# Minibinder design against a DUF3558 domain-containing protein from Actinomycetes

Target sequence: MTRAARALAALTCTGLLAGLLGACGDDLNTDTSPVEVEVGEAFSWNSFAVEEGWELNPVERSAGADEVTTPEVKGTITNRSEEERAAIFEMVFSADGSPVATLSCSAAKMVEDQSQQLVCPGLSATMPEDYDAVVVQELRRDTTPS

Starting binder: QNEELQELAQVYLQQVIRFIRRRVRDEEEARRYIRAVRKDFRDLLRELQEEEDFQEAIRAIQEFTLRWIYRVRQ

The two are predicted to dock like this:
């Protein structure tokens, strides 16, 4: 039942990654607060909706003389806002509270209700192992000159 | 759409620079890598401005990033 303003804290993050129970997939998340997600389950963030079935896969890439395997997320994303927008955000895989892979997600500009391919390469990352949390959040930028 | 691609490219640039500073212990050598990275990055930005295909622009950013990550690892 939905009576629990106070239980909100206990309910929402109670070991959730409740990916198995389906995140709050029916409610459109319209803000940019970090959201926990489960690989393959539908989620929303910043009025974008990513449909069920997105995947985390290894991708082998040539890098100079060596071959390297990097993680990549692919899926289908839809713009649910009225504004024509591209999607840009990051997906962070963590183990025991420490990031083990950070992937930068993007999709081409979409009008309202248009879908595009979502691609999130993790070019400086290795395939995450034993991760226990996945968070979608604003793309971090370091704009400080050095 | 060009603004979003430049924003993404900047994120990857900073990731490369951070990787260099973590991996290359000699500060002078790290500075040489970073100068070369920034020079190559200007070429990337020019390429992004000419590229009409979003996926190809993403590929260019990916190739730039991998090129420097693995050059530094060598």
């Amino acid at each position: 039942m939905t009576r629990a303003a106070r239980a909100l804290a206990a309910l929402t993050c109670t070991g959730l990654l409740a990916g198995l129970l389906g995140a709050c997939g029916d409610d459109l998340n319209t803000d940019t607060s970090p959201v926990e997600v489960e690989v393959g389950e539908a989620f929303s963030w910043n009025s974008f909706a990513v449909e069920e079935g997105w995947e985390l896969n290894p991708v082998e890439r040539s890098a100079g003389a060596d071959e390297v395997t990097t993680p990549e997320v692919k899926g289908t994303i839809t713009n649910r806002s009225e504004e024509e927008r591209a999607a840009i955000f990051e997906m962070v895989f963590s183990a025991d509270g420490s990031p083990v892979a950070t992937l930068s997600c993007s999709a081409a500009k979409m009008v309202e209700d248009q879908s595009q391919q979502l691609v999130c390469p993790g070019l400086s990352a290795t395939m995450p192992e034993d991760y226990d949390a996945v968070v979608v959040q604003e793309l971090r930028r370091d704009t400080t000159p050095s | 759409q060009n603004e979003e691609l430049q924003e993404l490219a900047q994120v990857y640039l900073q990731q490369v620079i951070r990787f260099i500073r973590r991996r290359v212990r000699d500060e002078e050598e790290a500075r040489r890598y970073i100068r070369a990275v920034r020079k190559d990055f200007r070429d990337l930005l020019r390429e992004l401005q000419e590229e009409e295909d979003f996926q190809e622009a993403i590929r260019a950013i990916q190739e730039f990033t991998l090129r420097w990550i693995y050059r530094v690892r060598q």

All structures and binding outcomes here were computed, not measured.

## Step 1: L66Q + Y70W

Both changes fell in the binder's third helix. The starting design, which was the first working design, could not be placed reliably on the target, so neither residue had known partners. The variant's predicted affinity was lower, and it was dropped. It too lacked a dependable placement, leaving the decline unexplained.

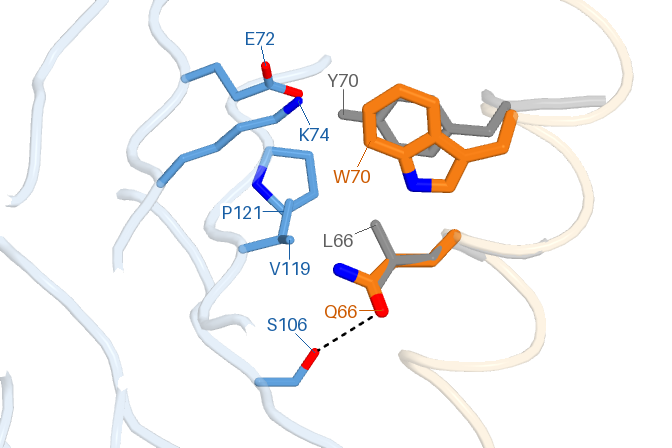
L66Q + Y70W near target E72, K74, S106, V119 and P121, with the old binder laid onto the new pose (old side chains gray, new ones orange, target residues blue). The close-ups each come from a single predicted structure, whose polar contacts are dashed; the discussion ignores those that don't recur across predictions.

## Step 2: Q14I + L66D

Binder Q14 in helix 1 and L66 in helix 3 had no established contacts. The computed effect on binding was detrimental, and the pair was discarded. The binding mode stayed uncertain, so contacts could not say why.

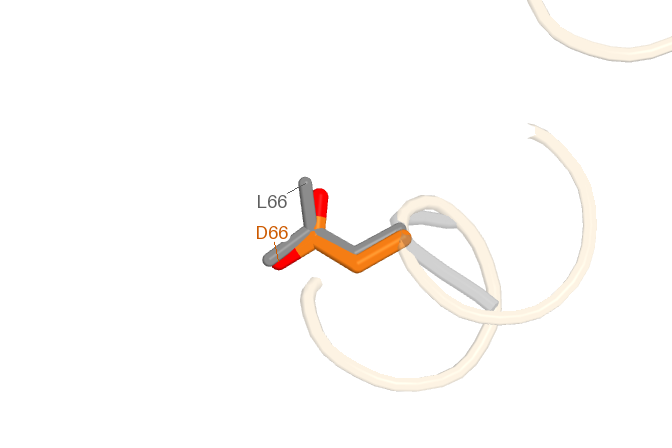
L66D, with the old binder laid onto the new pose and no target residue close enough to draw.

## Step 3: Q55H + T65V

These helix 3 residues likewise had no known partners. Against the working design, predicted binding was about equivalent. Neither histidine nor valine settled the binder onto a site, and they were not kept.

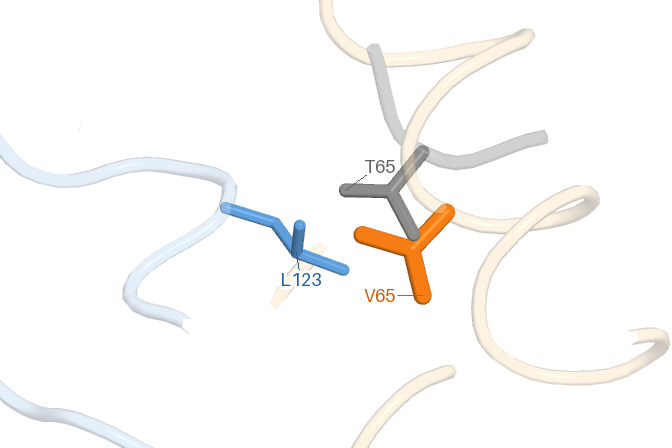
T65V beside target L123.

## Step 4: E4A + Y70R

This step removed a negative charge from helix 1 and added a positive one to helix 3, at positions with no defined contacts. The modelled complex weakened. With the placement still unresolved, no structural cause could be given, and the starting design remained in use.

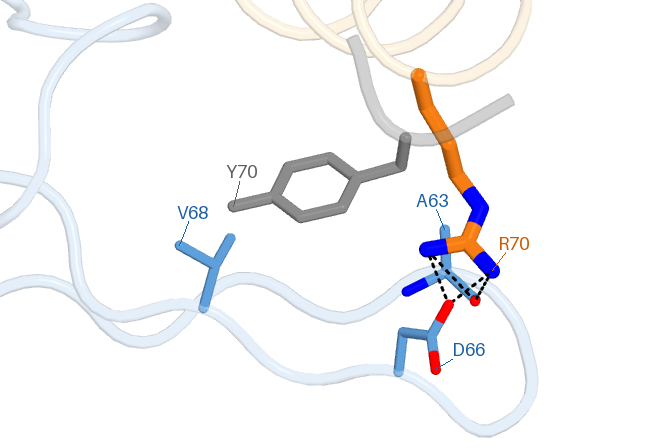
Y70R near target A63, D66 and V68.

## Step 5: Q14E + Q62T

Neither glutamine, in helix 1 or helix 3, had an assignable partner. The variant's predicted affinity was far higher, and it became the working design.

The binder now had a well-defined position. Its T62 lay against target R61 and P121, while its E14 touched target D142 and hydrogen-bonded to that residue's backbone, despite their like charges. A compact threonine may have let helix 3 sit closer to the target's strands, although the two changes could not be credited separately.

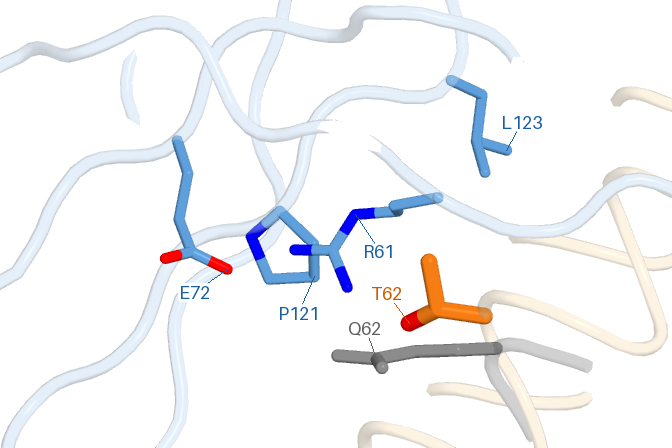
Q62T among target R61, E72, P121 and L123.

## Step 6: E7V + L8M

In helix 1, E7 rested against target I88 and L139, and L8 only grazed target I88 and S104. The predicted effect on binding was favorable, and both changes were carried forward.

V7 kept the contact with I88, and M8 lay across target S104 and S106. Valine probably suited the nonpolar patch better than a carboxylate, and flexible methionine may have reached the strand more easily. Binder Q55 also gained a hydrogen bond to the backbone of target S106. Binder E14 lost its contacts with D142, suggesting that they were dispensable.

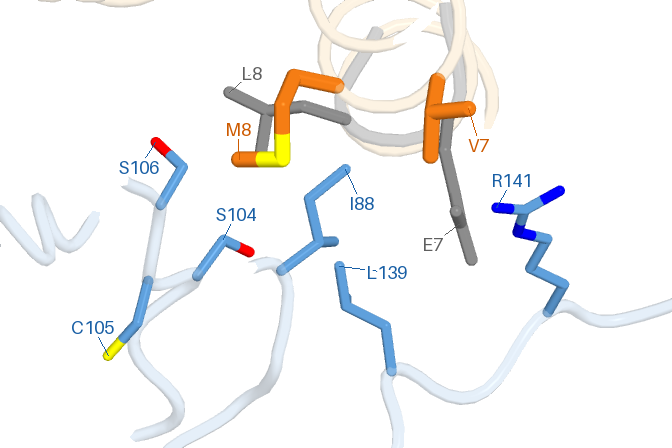
E7V + L8M facing target I88, S104, C105, S106, L139 and R141.

## Step 7: Q10E + R73A

Neither Q10 in helix 1 nor R73 at the end of helix 3 consistently touched the target. Relative to the working design, predicted binding was far weaker, so the pair was set aside.

E10 only brushed target R141, and A73 stayed clear. Binder R18 gained a salt bridge with target D142, but binder Q55 lost its hydrogen bonds to the backbone of target S106 and Q117. The binder may have shifted, though local contacts did not explain so large a drop.

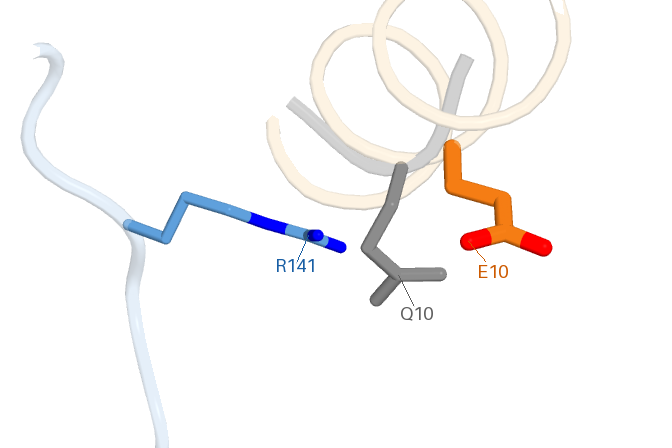
Q10E near target R141.

## Step 8: Q15K + I69M

Q15 in helix 1 leaned on target L123, which I69 in helix 3 touched only lightly. With these changes the modelled complex strengthened, and the variant became the working design.

K15 and M69 made much the same contacts as their predecessors, so the gain had no evident source. Lysine's hydrocarbon stem can cover a leucine while leaving its charge in solvent, which may have helped.

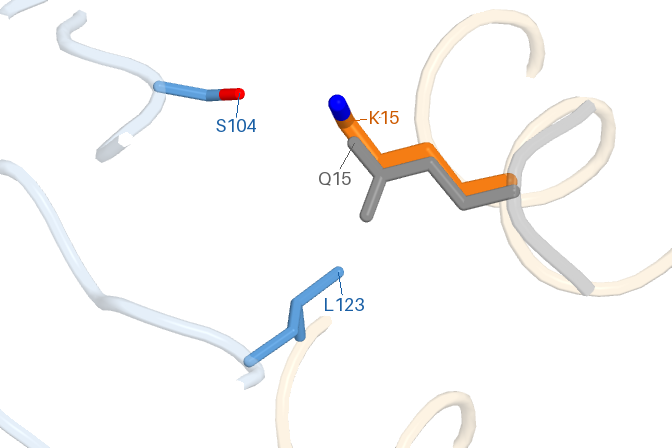
Q15K beside target S104 and L123.

## Step 9: E4A + Y70A

Binder E4 touched target A86 and formed a salt bridge with target K109, while binder Y70 covered target A63 and V68. Predicted affinity was about the same as the working design's, which was retained.

A4 merely skimmed target A86 and I88, and A70 skimmed A63. Binder Y12 lost contact with target L123, and binder I58 reached target P121. The salt bridge and aromatic ring, at opposite ends of the interface, apparently added little or were compensated for.

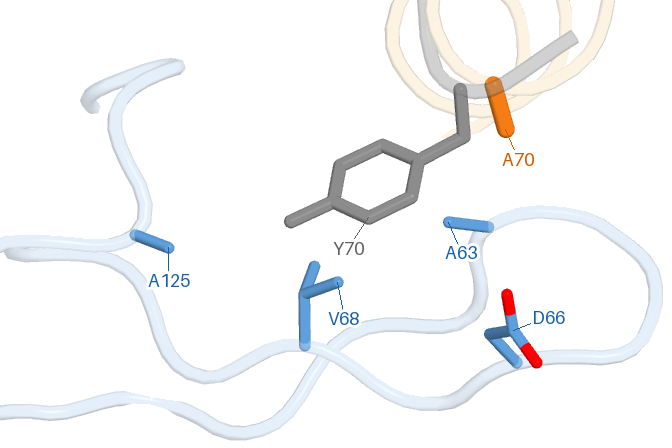
Y70A near target A63, D66, V68 and A125.

## Step 10: Q55E + A60L

In helix 3, Q55 hydrogen-bonded to the backbone of target S106 and Q117 and rested on target V119. A60 had no regular partner. The computed effect on binding was severely detrimental, and the variant was dropped.

E55 traded those contacts for a salt bridge with target K74, L60 made none, and binder R67 left target A63. Glutamate cannot donate hydrogen bonds as glutamine does, but the loss could equally have come from the bulkier leucine disturbing the binder's own helices.

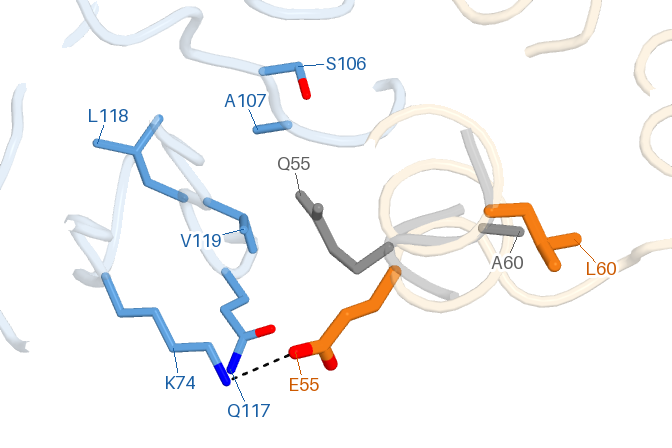
Q55E + A60L, with target K74, S106, A107, Q117, L118 and V119.

## Step 11: Q6R + Q55E

Q6 in helix 1 lay away from the target, and Q55 held the backbone hydrogen bonds just described. Compared with the working design, predicted binding was roughly equivalent, and neither change was adopted.

R6 made no lasting contact. E55 again bridged to target K74, this time keeping V119, although it sat near the like-charged target E72. Binder E4 gained a hydrogen bond to the backbone of target K109. Glutamate could therefore be tolerated at 55, which cast suspicion on A60L in step 10, unless Q6R compensated here.

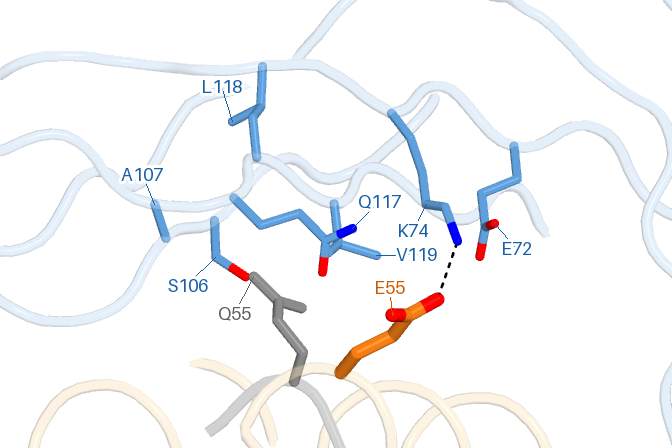
Q55E among target E72, K74, S106, A107, Q117, L118 and V119.

## Step 12: L66K + R73P

Binder L66 nestled among target R61, A63, T70 and L123, whereas binder R73 had no regular partner. The modelled complex weakened sharply, and the pair was rejected.

The variant could no longer be placed reliably. Lysine would have brought a positive charge into a largely nonpolar contact beside R61, and proline may have frayed the end of helix 3.

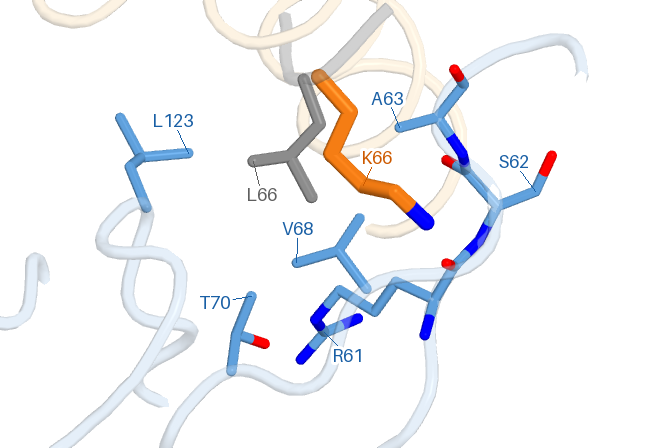
L66K with target R61, S62, A63, V68, T70 and L123, the variant laid onto the earlier design's pose.

## Step 13: R38F + L66F

R38 in helix 2 was outside the interface, and L66 occupied the site between target R61, A63, T70 and L123. The variant's predicted affinity was far lower, and it was not kept.

F38 stayed off the target. F66 touched target R61, V68 and T70 but no longer A63 or L123. Binder T62 also lost target R61, and binder R67 lost target A63 and G64. The rigid ring may have displaced helix 3, although an effect of R38F could not be excluded.

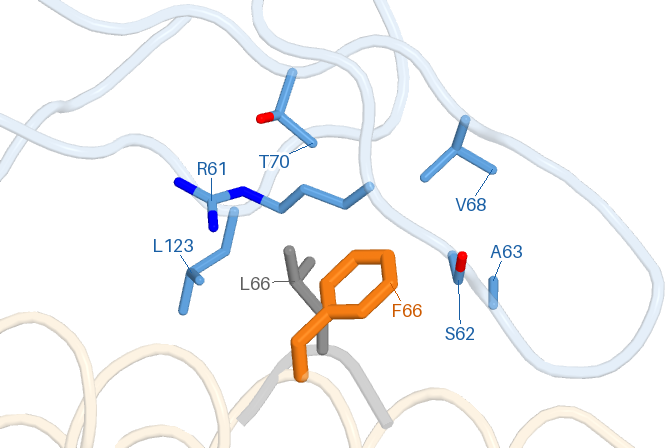
L66F among target R61, S62, A63, V68, T70 and L123.

## Step 14: I20V + T65A

I20 in helix 1 did not engage the target, and T65 in helix 3 sat against target L123. The predicted effect on binding was essentially neutral, so the working design stood.

V20 remained out of contact, A65 still met L123, and binder Y12 gained a hydrogen bond to the backbone of target P121. A methyl group seemed sufficient at position 65.

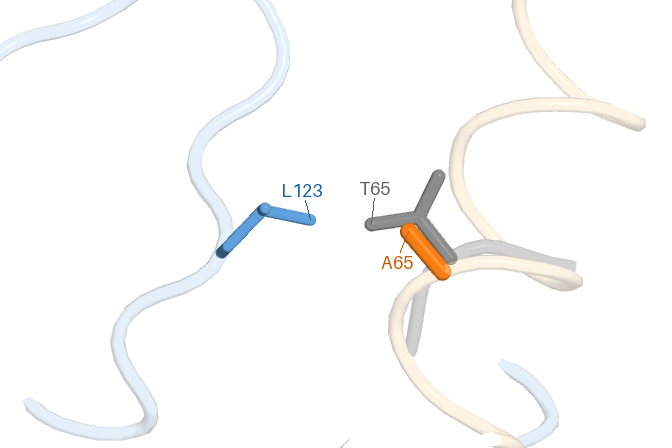
T65A beside target L123.

## Step 15: V11I + F54R

V11 in helix 1 touched target L139 and R141, and F54 in helix 3 lay over target S106, A107 and A108. Against the working design, predicted binding was far weaker, and the pair was discarded.

I11 retained only L139. R54 hydrogen-bonded to S106 and still met both alanines, but binder M8 lost target I88 and binder Q55 lost its backbone hydrogen bonds. A charged side chain was probably a poor cover for the alanine patch, and the larger isoleucine may have nudged helix 1.

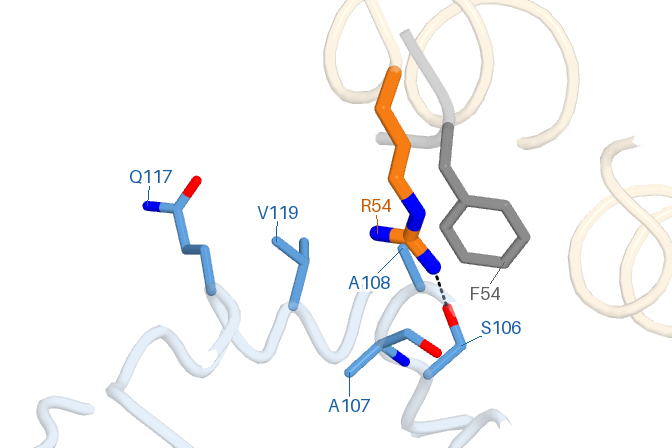
F54R over target S106, A107, A108, Q117 and V119.

## Step 16: M8S + V11E

Binder M8 spanned target I88, S104 and S106, and one helical turn along, V11 met target L139 and R141. With these changes the modelled complex weakened greatly, and they were dropped.

No dependable binding mode remained. Shrinking one side chain and charging the other probably stripped helix 1 of its nonpolar footing, which a possible pairing of E11 with R141 did not rescue.

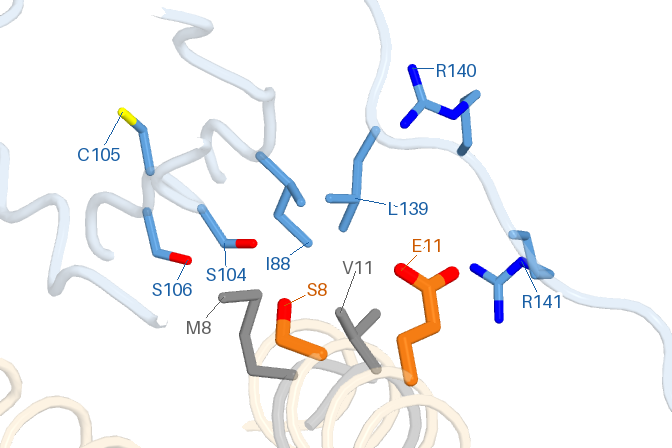
M8S + V11E facing target I88, S104, C105, S106, L139, R140 and R141.

## Step 17: R38N + L66T

Binder R38 had no target partner, while binder L66 contacted target R61, A63, T70 and L123. Predicted affinity was far below the working design's, and the variant was not adopted.

N38 stayed away from the target, and T66 made only glancing contact with target R61, S62, A63 and V68. Binder Q55 lost its hydrogen bond to the backbone of target S106. Threonine was probably too short to fill leucine's place, though losing R38 may also have mattered.

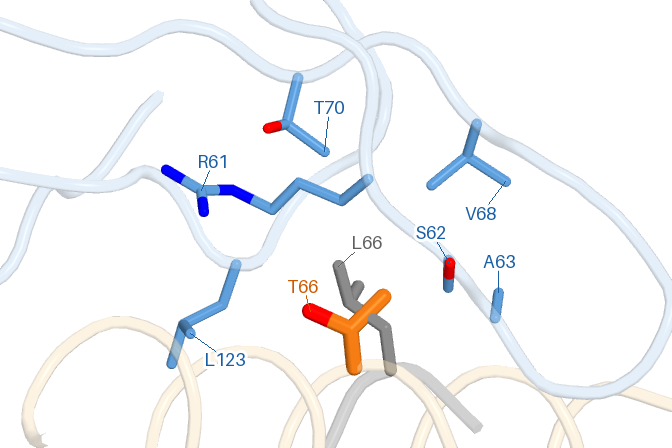
L66T among target R61, S62, A63, V68, T70 and L123.

## Final design

The best design was the one from step 8, carrying E7V + L8M + Q14E + Q15K + Q62T + I69M. It had a confidently modelled interface and was predicted to bind far better than the start.

Final sequence: QNEELQVMAQVYLEKVIRFIRRRVRDEEEARRYIRAVRKDFRDLLRELQEEEDFQEAIRAITEFTLRWMYRVRQ

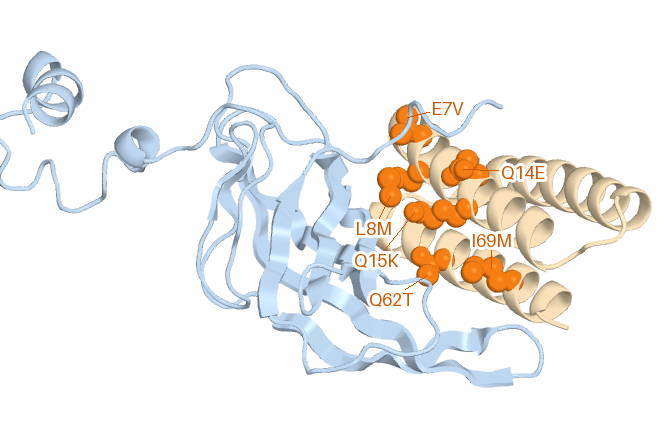
The whole final complex, with the target pale blue, the binder pale orange and side chains that differ from the start as orange spheres.

## What this target wants from a binder

The predictions favored a mostly nonpolar face, formed by helices 1 and 3, lying across the target's strands. On helix 1, this meant valine at 7 against target I88, methionine at 8 over target I88, S104 and S106, and valine at 11 against target L139 and R141. Binder Y12 and K15 covered target L123.

On helix 3, they favored phenylalanine at 54 over target S106 to A108, a compact threonine at 62 against target R61 and P121, and leucine at 66 among target R61, A63, T70 and L123. Binder Q55 hydrogen-bonded to the target backbone, though glutamate was tolerated in one pairing. Binder positions 4, 65 and 70 accepted alanine with little predicted cost.

The predictions argued against replacing binder L66, since every variant with a polar, charged or aromatic residue there fared worse. They also disfavored shrinking M8, enlarging or charging V11, and charging position 54. New salt bridges did not assure a gain, and variants altering binder R38, A60 or R73 did poorly even though those residues lay off the interface. All changes came in pairs, so these single-position preferences remained inferences.